Designing a minibinder against a Hymenobacter STAS/SEC14 domain-containing protein

Our target is a STAS/SEC14 domain-containing protein from Hymenobacter: MLVANLDYLLLTHRPDLGQLVLRWTRPATSAEHRAGYALALELAEREKVTRWLIDLRSRGLAEPADFRWLMHNFRASLAAALPGTRPRLAYLVAPYHAELLNERLADEMATDALDTVAVRAFTEEQAAQAWLQAR

We start from this 84-residue minibinder: SASAAVKELIRLGGVSPRIYDLLGLDENGEFLETDEDEIEILRDQLADKQRELARATNPQERAHLESYIEFYREQIAKLEAEAQ

A model of the two together, with the target as the first chain:
Amino acid sequence: MLVANLDYLLLTHRPDLGQLVLRWTRPATSAEHRAGYALALELAEREKVTRWLIDLRSRGLAEPADFRWLMHNFRASLAAALPGTRPRLAYLVAPYHAELLNERLADEMATDALDTVAVRAFTEEQAAQAWLQAR
Amino acid sequence: SASAAVKELIRLGGVSPRIYDLLGLDENGEFLETDEDEIEILRDQLADKQRELARATNPQERAHLESYIEFYREQIAKLEAEAQ
């Protein structure tokens, strides 16, 4: 169920899986990055979607400042939009980016006292899906 | 474009204060950052990618960096042309 195609982002809703799928298809500016996630957040709030598959294999990793915005501003907004649900964000990345992304996640999660939105990195879509659907 | 995503949000029926703050919009739904601010950000991002490319050896990483460099150059040129 394609919800939006913004040229740099394909946003799909899988109500059968309770999932949003964000496939980032090309390099995006910082404004496009924020706009795509804001659109996805509005949809997640309306549809009560708590499971996010975020495919970065085509675009690559966000700029450091954009990643920090995601981990702080966006995660806080998502937690506020869906209180008590503990949403999960699964990043799907190319293998050559996995070590860097894991390092960035460890840094940001080490300073986060509230574990209200879970974030993990994967290099295989099946593993990401298994984690998103786990109890 | 970022403008396309904002139009889609408006079509969905109302934009909460949370979304305005997240997007960096004023109360009228216009971006707080000017085109000049955006060009400066893009130039910094371009320079960062060029420095990363200078030290990268992995071919897939290099191709990725080259793609971003071309993208940032294109965005800067577009915004400069619009400023006339």
């Amino acid at each position: 169920m394609l919800v939006a195609n913004l040229d740099y982002l394909l946003l799909t809703h899988r109500p059968d899986l309770g999932q949003l799928v964000l496939r980032w298809t090309r390099p995006a500016t910082s404004a496009e990055h924020r706009a795509g996630y804001a659109l996805a957040l509005e949809l997640a709030e309306r549809e009560k979607v708590t499971r996010w598959l975020i495919d970065l294999r085509s675009r690559g990793l966000a700029e450091p400042a954009d990643f920090r915005w995601l981990m702080h501003n966006f995660r806080a907004s998502l937690a506020a939009a869906l209180p008590g649900t503990r949403p999960r964000l699964a990043y799907l990345v190319a293998p050559y980016h996995a070590e860097l992304l894991n390092e960035r996640l460890a840094d940001e999660m080490a300073t986060d006292a509230l574990d209200t939105v879970a974030v993990r990195a994967f290099t295989e879509e099946q593993a990401a899906q298994a984690w998103l659907q786990a109890r | 474009s970022a403008s396309a995503a904002v139009k889609e949000l408006i079509r969905l029926g109302g934009v909460s204060p949370r979304i305005y703050d997240l997007l960096g919009l004023d109360e009228n739904g216009e971006f707080l950052e000017t085109d000049e601010d955006e060009i400066e950000i893009l130039r910094d991002q371009l320079a960062d990618k060029q420095r990363e490319l200078a030290r990268a050896t992995n071919p897939q990483e290099r191709a990725h960096l080259e793609s971003y460099i071309e993208f940032y150059r294109e965005q800067i040129a577009k915004l400069e042309a619009e400023a006339q």

All structures and binding outcomes here are computer predictions, not measurements.

Our first candidate carries E8Q and L22V, and predicted affinity decreases. In binder helix 2, Leu22 rests against the target's Ala38, Trp69, Asn73, Phe74 and Ser77, while the shorter valine reaches only Ala38 and Trp69. That may be the cost, though binder position 8 also loses its charge. The starting design remains the running best.

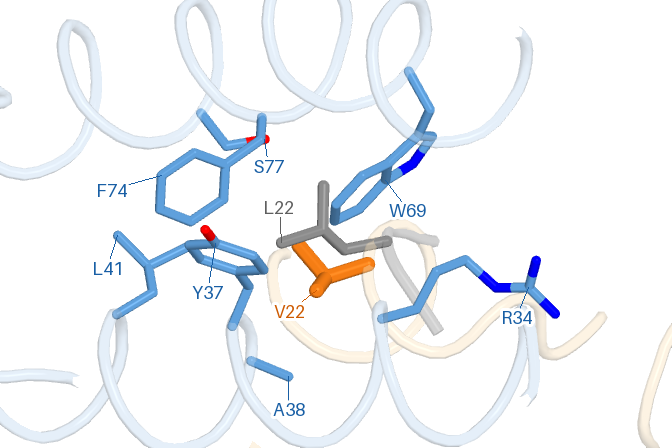
L22V, old side chain gray and new one orange, with target residues including Ala38, Trp69 and Phe74 in blue. Dashes in these pictures mark polar contacts in a single prediction; the text goes by what most predictions agree on, which may be fewer bonds.

Next come G13Y and Q45K, and the modelled interface deteriorates. Binder Lys45, in helix 3, keeps glutamine's contacts with target Ser30 and Glu63. The new loop tyrosine reaches target Ala4, Leu6 and Leu39, but binder Leu9 slips off target Ala38 and Glu42. Perhaps replacing a flexible glycine with a bulky ring disturbs its neighbours.

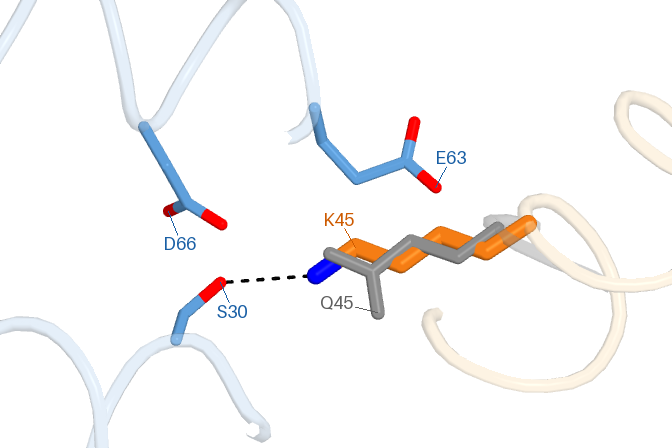
Q45K beside target Ser30, Glu63 and Asp66.

With A2F and Y68K, the binder is predicted to bind more tightly. In helix 4, binder Lys68 still lies against target Pro27, trades tyrosine's hydrogen bond to the target's Arg59 backbone for one to Leu61, and adds a salt bridge to target Glu63. In helix 1, binder Phe2 keeps target Ala31 but loses Glu32. Either swap could be responsible, and both enter the running best.

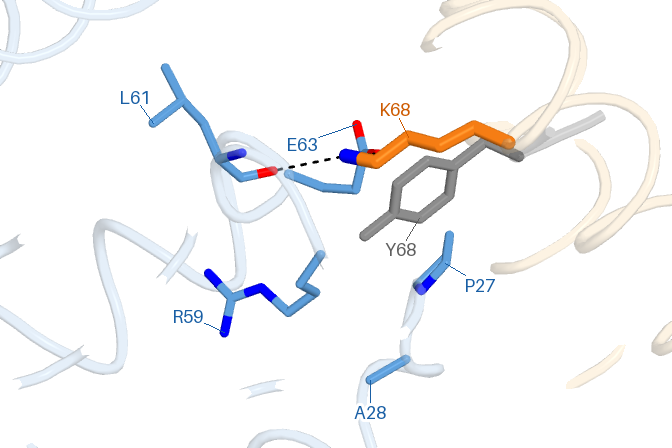
Y68K with target Pro27, Arg59, Leu61 and Glu63.

Now take R18Y and K49Q. Predicted affinity decreases, so we keep neither. Binder Arg18 and Lys49 form salt bridges with target Glu45 and Glu63 respectively, and their neutral replacements make hydrogen bonds instead. This suggests that positive charge matters opposite at least one of these glutamates.

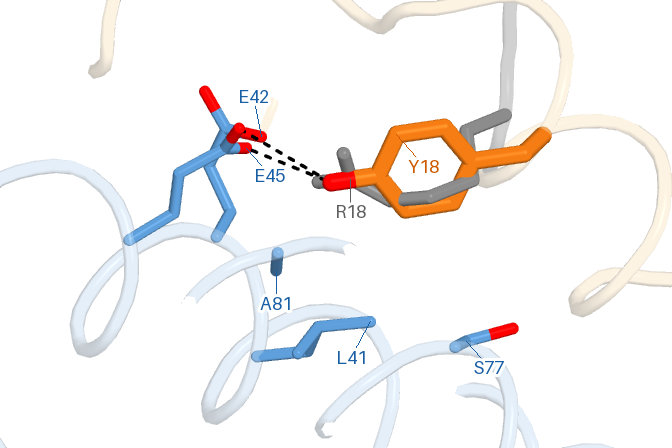
R18Y near target Leu41, Glu45 and Ser77.

When we combine L23E and K68A, the modelled interface deteriorates sharply, and the pair is dropped. The binder cannot be placed reliably, so we have only the old contacts to consult. Glutamate would put a charge where binder Leu23 meets the target's nonpolar Ala35 and Ala38, and alanine cannot make the polar links of binder Lys68. Either or both could be at fault.

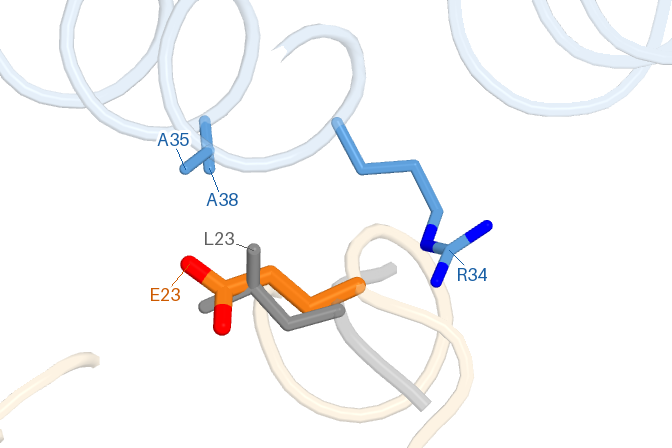
L23E with target Arg34, Ala35 and Ala38.

The candidate with L22N and Y72F leaves predicted affinity about the same, and we do not carry ties forward. The binder shifts, with its Asn22 touching target Ser77 and making a backbone hydrogen bond to Asn73. Binder Phe72 lacks the hydroxyl that bonded to target Glu63. Leucine's broad packing at position 22 seems replaceable, so lost contact alone hardly explains the earlier valine result.

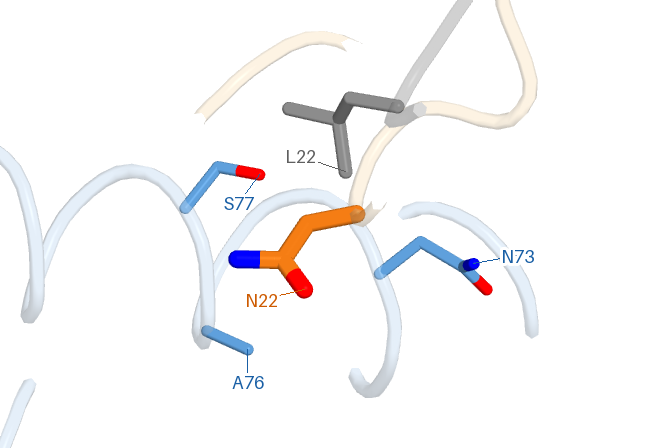
L22N near target Asn73, Ala76 and Ser77, with the old binder laid onto the new pose.

Pair Y72F with L9M, and the modelled interface holds steady. Binder Met9 extends beyond target Leu39 to Ala38 and Glu42, while Phe72 on the binder again loses its hydrogen bond. These effects may be small, or they may cancel.

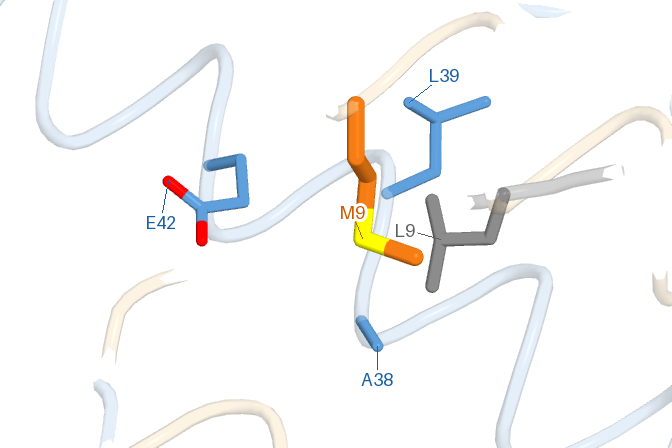
L9M near target Ala38, Leu39 and Glu42, with the old binder superimposed on the new pose.

F2L together with E33L makes little difference to predicted affinity. Binder Leu2 touches target Ala31 as phenylalanine does. Loop residue 33 of the binder gives up its salt bridge to target Arg34, so that pairing looks dispensable.

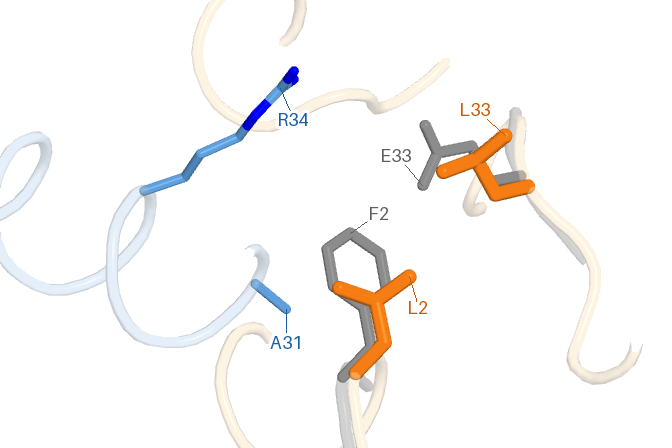
F2L and E33L with target Ala31 and Arg34.

We turn to V15Y and I41L, and the binder is predicted to bind about as tightly as before. Its Tyr15 only grazes target Glu42, and its residue 41 only brushes target Ser30 in either form. Neither swap builds a substantial contact.

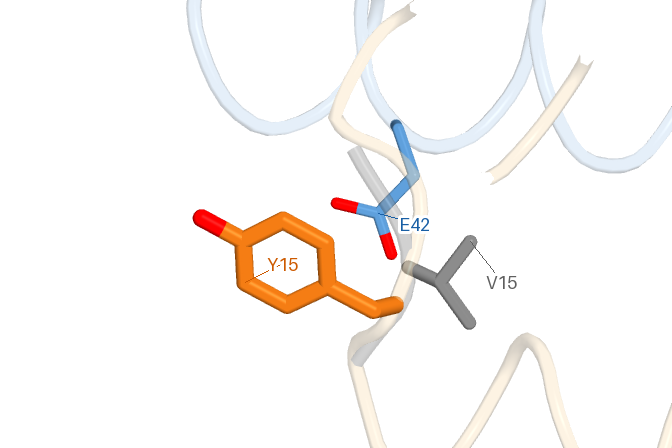
V15Y beside target Glu42.

With E61M and K68I, predicted affinity is essentially unchanged. Binder Ile68 stays against target Pro27 but loses the polar links to Leu61 and Glu63. Binder Met61 adds target His97 to its contact with Tyr96, which might compensate.

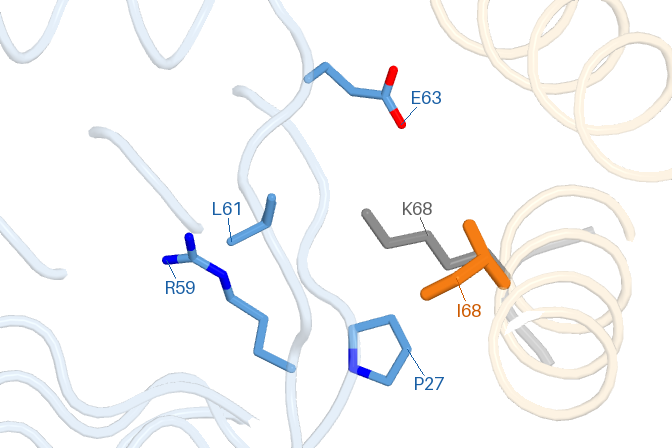
K68I with target Pro27, Leu61 and Glu63.

What about I19N with K68E? The modelled interface comes out level. Binder Asn19 exchanges nonpolar contact with target Ala38 and Leu41 for a hydrogen bond to Glu42. Binder Glu68 keeps target Pro27 but brings a like charge near Glu63. Either the lysine's salt bridge matters less than it appears to, or the asparagine offsets its loss.

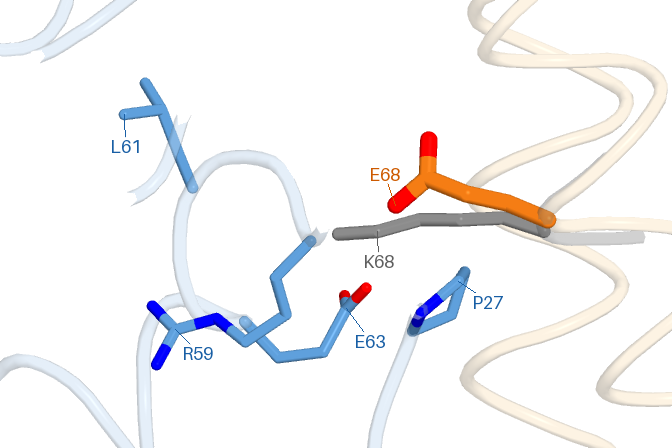
K68E with target Pro27, Arg59 and Glu63.

The swaps A5L and S67E leave predicted affinity roughly where it is. Binder Leu5 now reaches target Ala35 and Leu39, and binder Glu67 leans on target Pro27. Added contact, we see, need not bring a predicted gain.

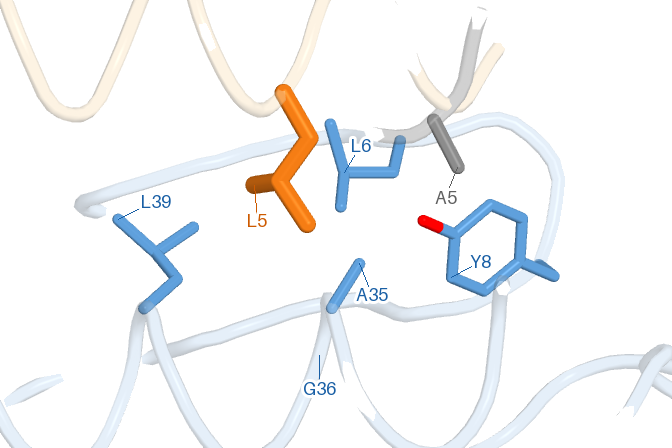
A5L near target Ala35 and Leu39, with the old binder laid onto the new pose.

Now I19N is paired with E61H, and the modelled interface improves. Binder Asn19 again hydrogen-bonds to target Glu42, and His61 in binder helix 4 sits against target Tyr96, as glutamate did. An amide may suit the acidic neighbour, and a ring may suit the tyrosine, but we cannot separate the two. Both join the running best.

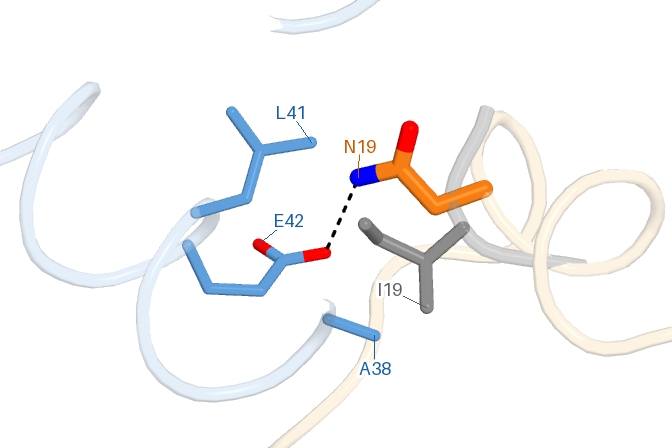
I19N with target Ala38, Leu41 and Glu42.

On that background, V15P and F71L produce no appreciable change in predicted affinity. Binder residue 15 stays at the fringe of target Glu42. Binder Leu71 covers target Pro27, Ala28 and Thr29 just as phenylalanine does, suggesting that this patch does not require an aromatic ring.

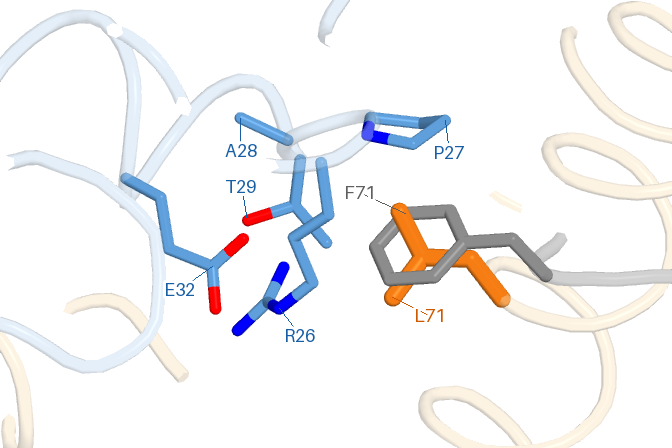
F71L against target Pro27, Ala28 and Thr29.

A candidate bearing F2L and E52K is predicted to bind more weakly, and is set aside. Binder Leu2 scarcely reaches target Ala31, while Lys52 in binder helix 3 brings positive charge near target Arg104. Since F2L was tolerated earlier, repulsion is the likelier cause, although the background differs.

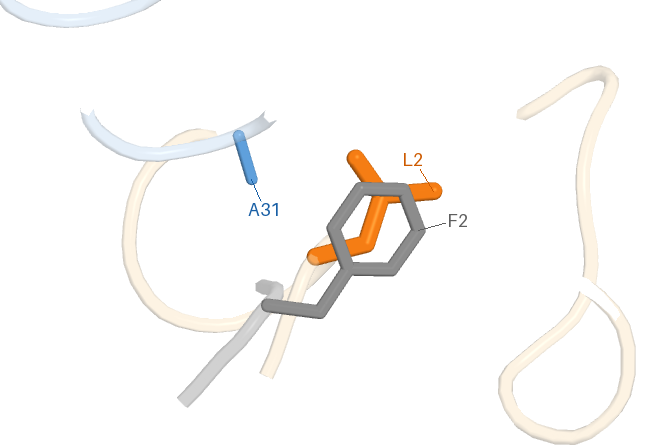
F2L beside target Ala31.

With V6S and D21G, predicted affinity increases, and both swaps enter the running best. Neither new residue holds a lasting contact with the target, and the old valine only skimmed it, so direct contacts do not explain this. Elsewhere, binder Phe2, Ala5 and Glu8 gain contacts with target Ser30, Ala31 and Tyr8 respectively. Binder Asn19 loses its bond to target Glu42, and binder Leu22 its packing against target Trp69 and Asn73. Helices 1 and 2 may be settling differently.

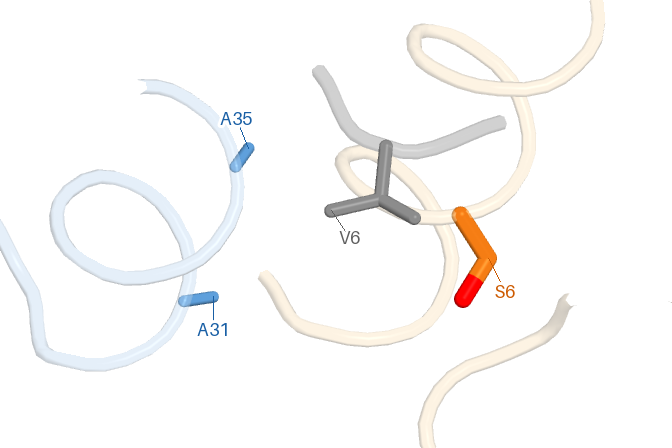
V6S near target Ala31 and Ala35.

Consider L9A with S67L: the modelled interface deteriorates, and neither swap is kept. Binder Leu9 spans target Ala35, Ala38 and Leu39, whereas alanine reaches only Ala35. Binder Leu67 gains contact with target Pro27, so the lost hydrophobic cover at position 9 is the more plausible cause.

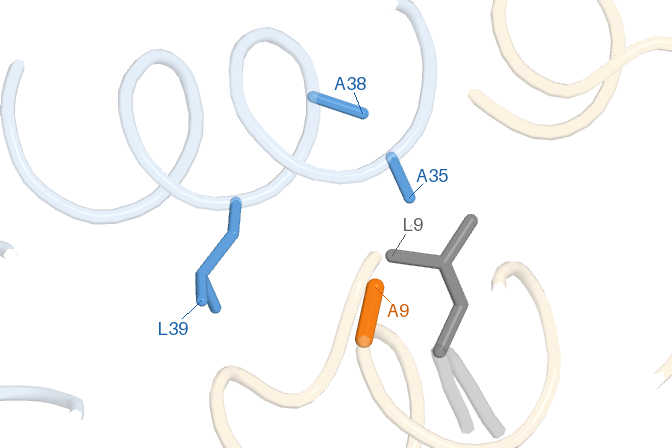
L9A with target Ala35, Ala38 and Leu39.

The best design overall therefore carries A2F, V6S, I19N, D21G, E61H and Y68K. Its interface is modelled with confidence, and it is predicted to bind far more tightly than the start.

Here is its sequence: SFSAASKELIRLGGVSPRNYGLLGLDENGEFLETDEDEIEILRDQLADKQRELARATNPQHRAHLESKIEFYREQIAKLEAEAQ

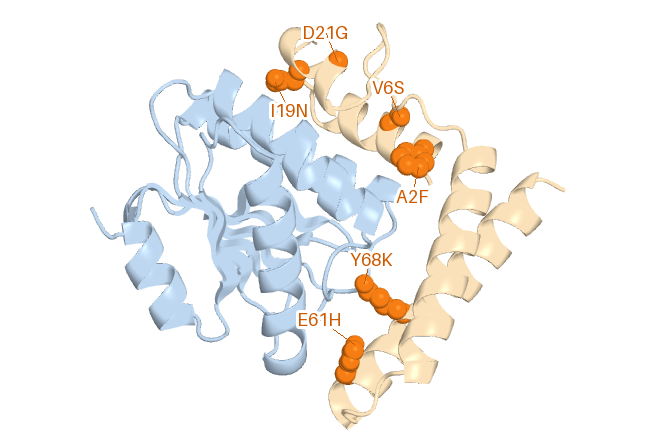
The whole final complex, target pale blue and binder pale orange, with side chains that differ from the start as orange spheres.

So what does this target want? Because the swaps come in pairs, our answers are inferences. The predictions favor sizeable nonpolar side chains at binder positions 9 and 23, where leucines end up covering the target's Ala35, Ala38 and Leu39, and its Leu41 and Trp69. They favor positive charge at binder positions 18 and 49, opposite target Glu45 and Glu63. Binder position 19 accommodates an amide, which in the best design bonds to target Glu45.

Along binder helix 4, the favored design sets His61 against target Tyr96 and Lys68 between target Pro27 and Glu63, although lysine is not indispensable. Either phenylalanine or leucine serves at binder position 71. The predictions also favor the small pair Ser6 and Gly21 on the binder, just outside the contact surface.

They argue against shrinking binder Leu9, neutralizing binder Arg18 and Lys49 together, or placing lysine near target Arg104, and most strongly against putting a charge at binder position 23 while cutting position 68 back to alanine.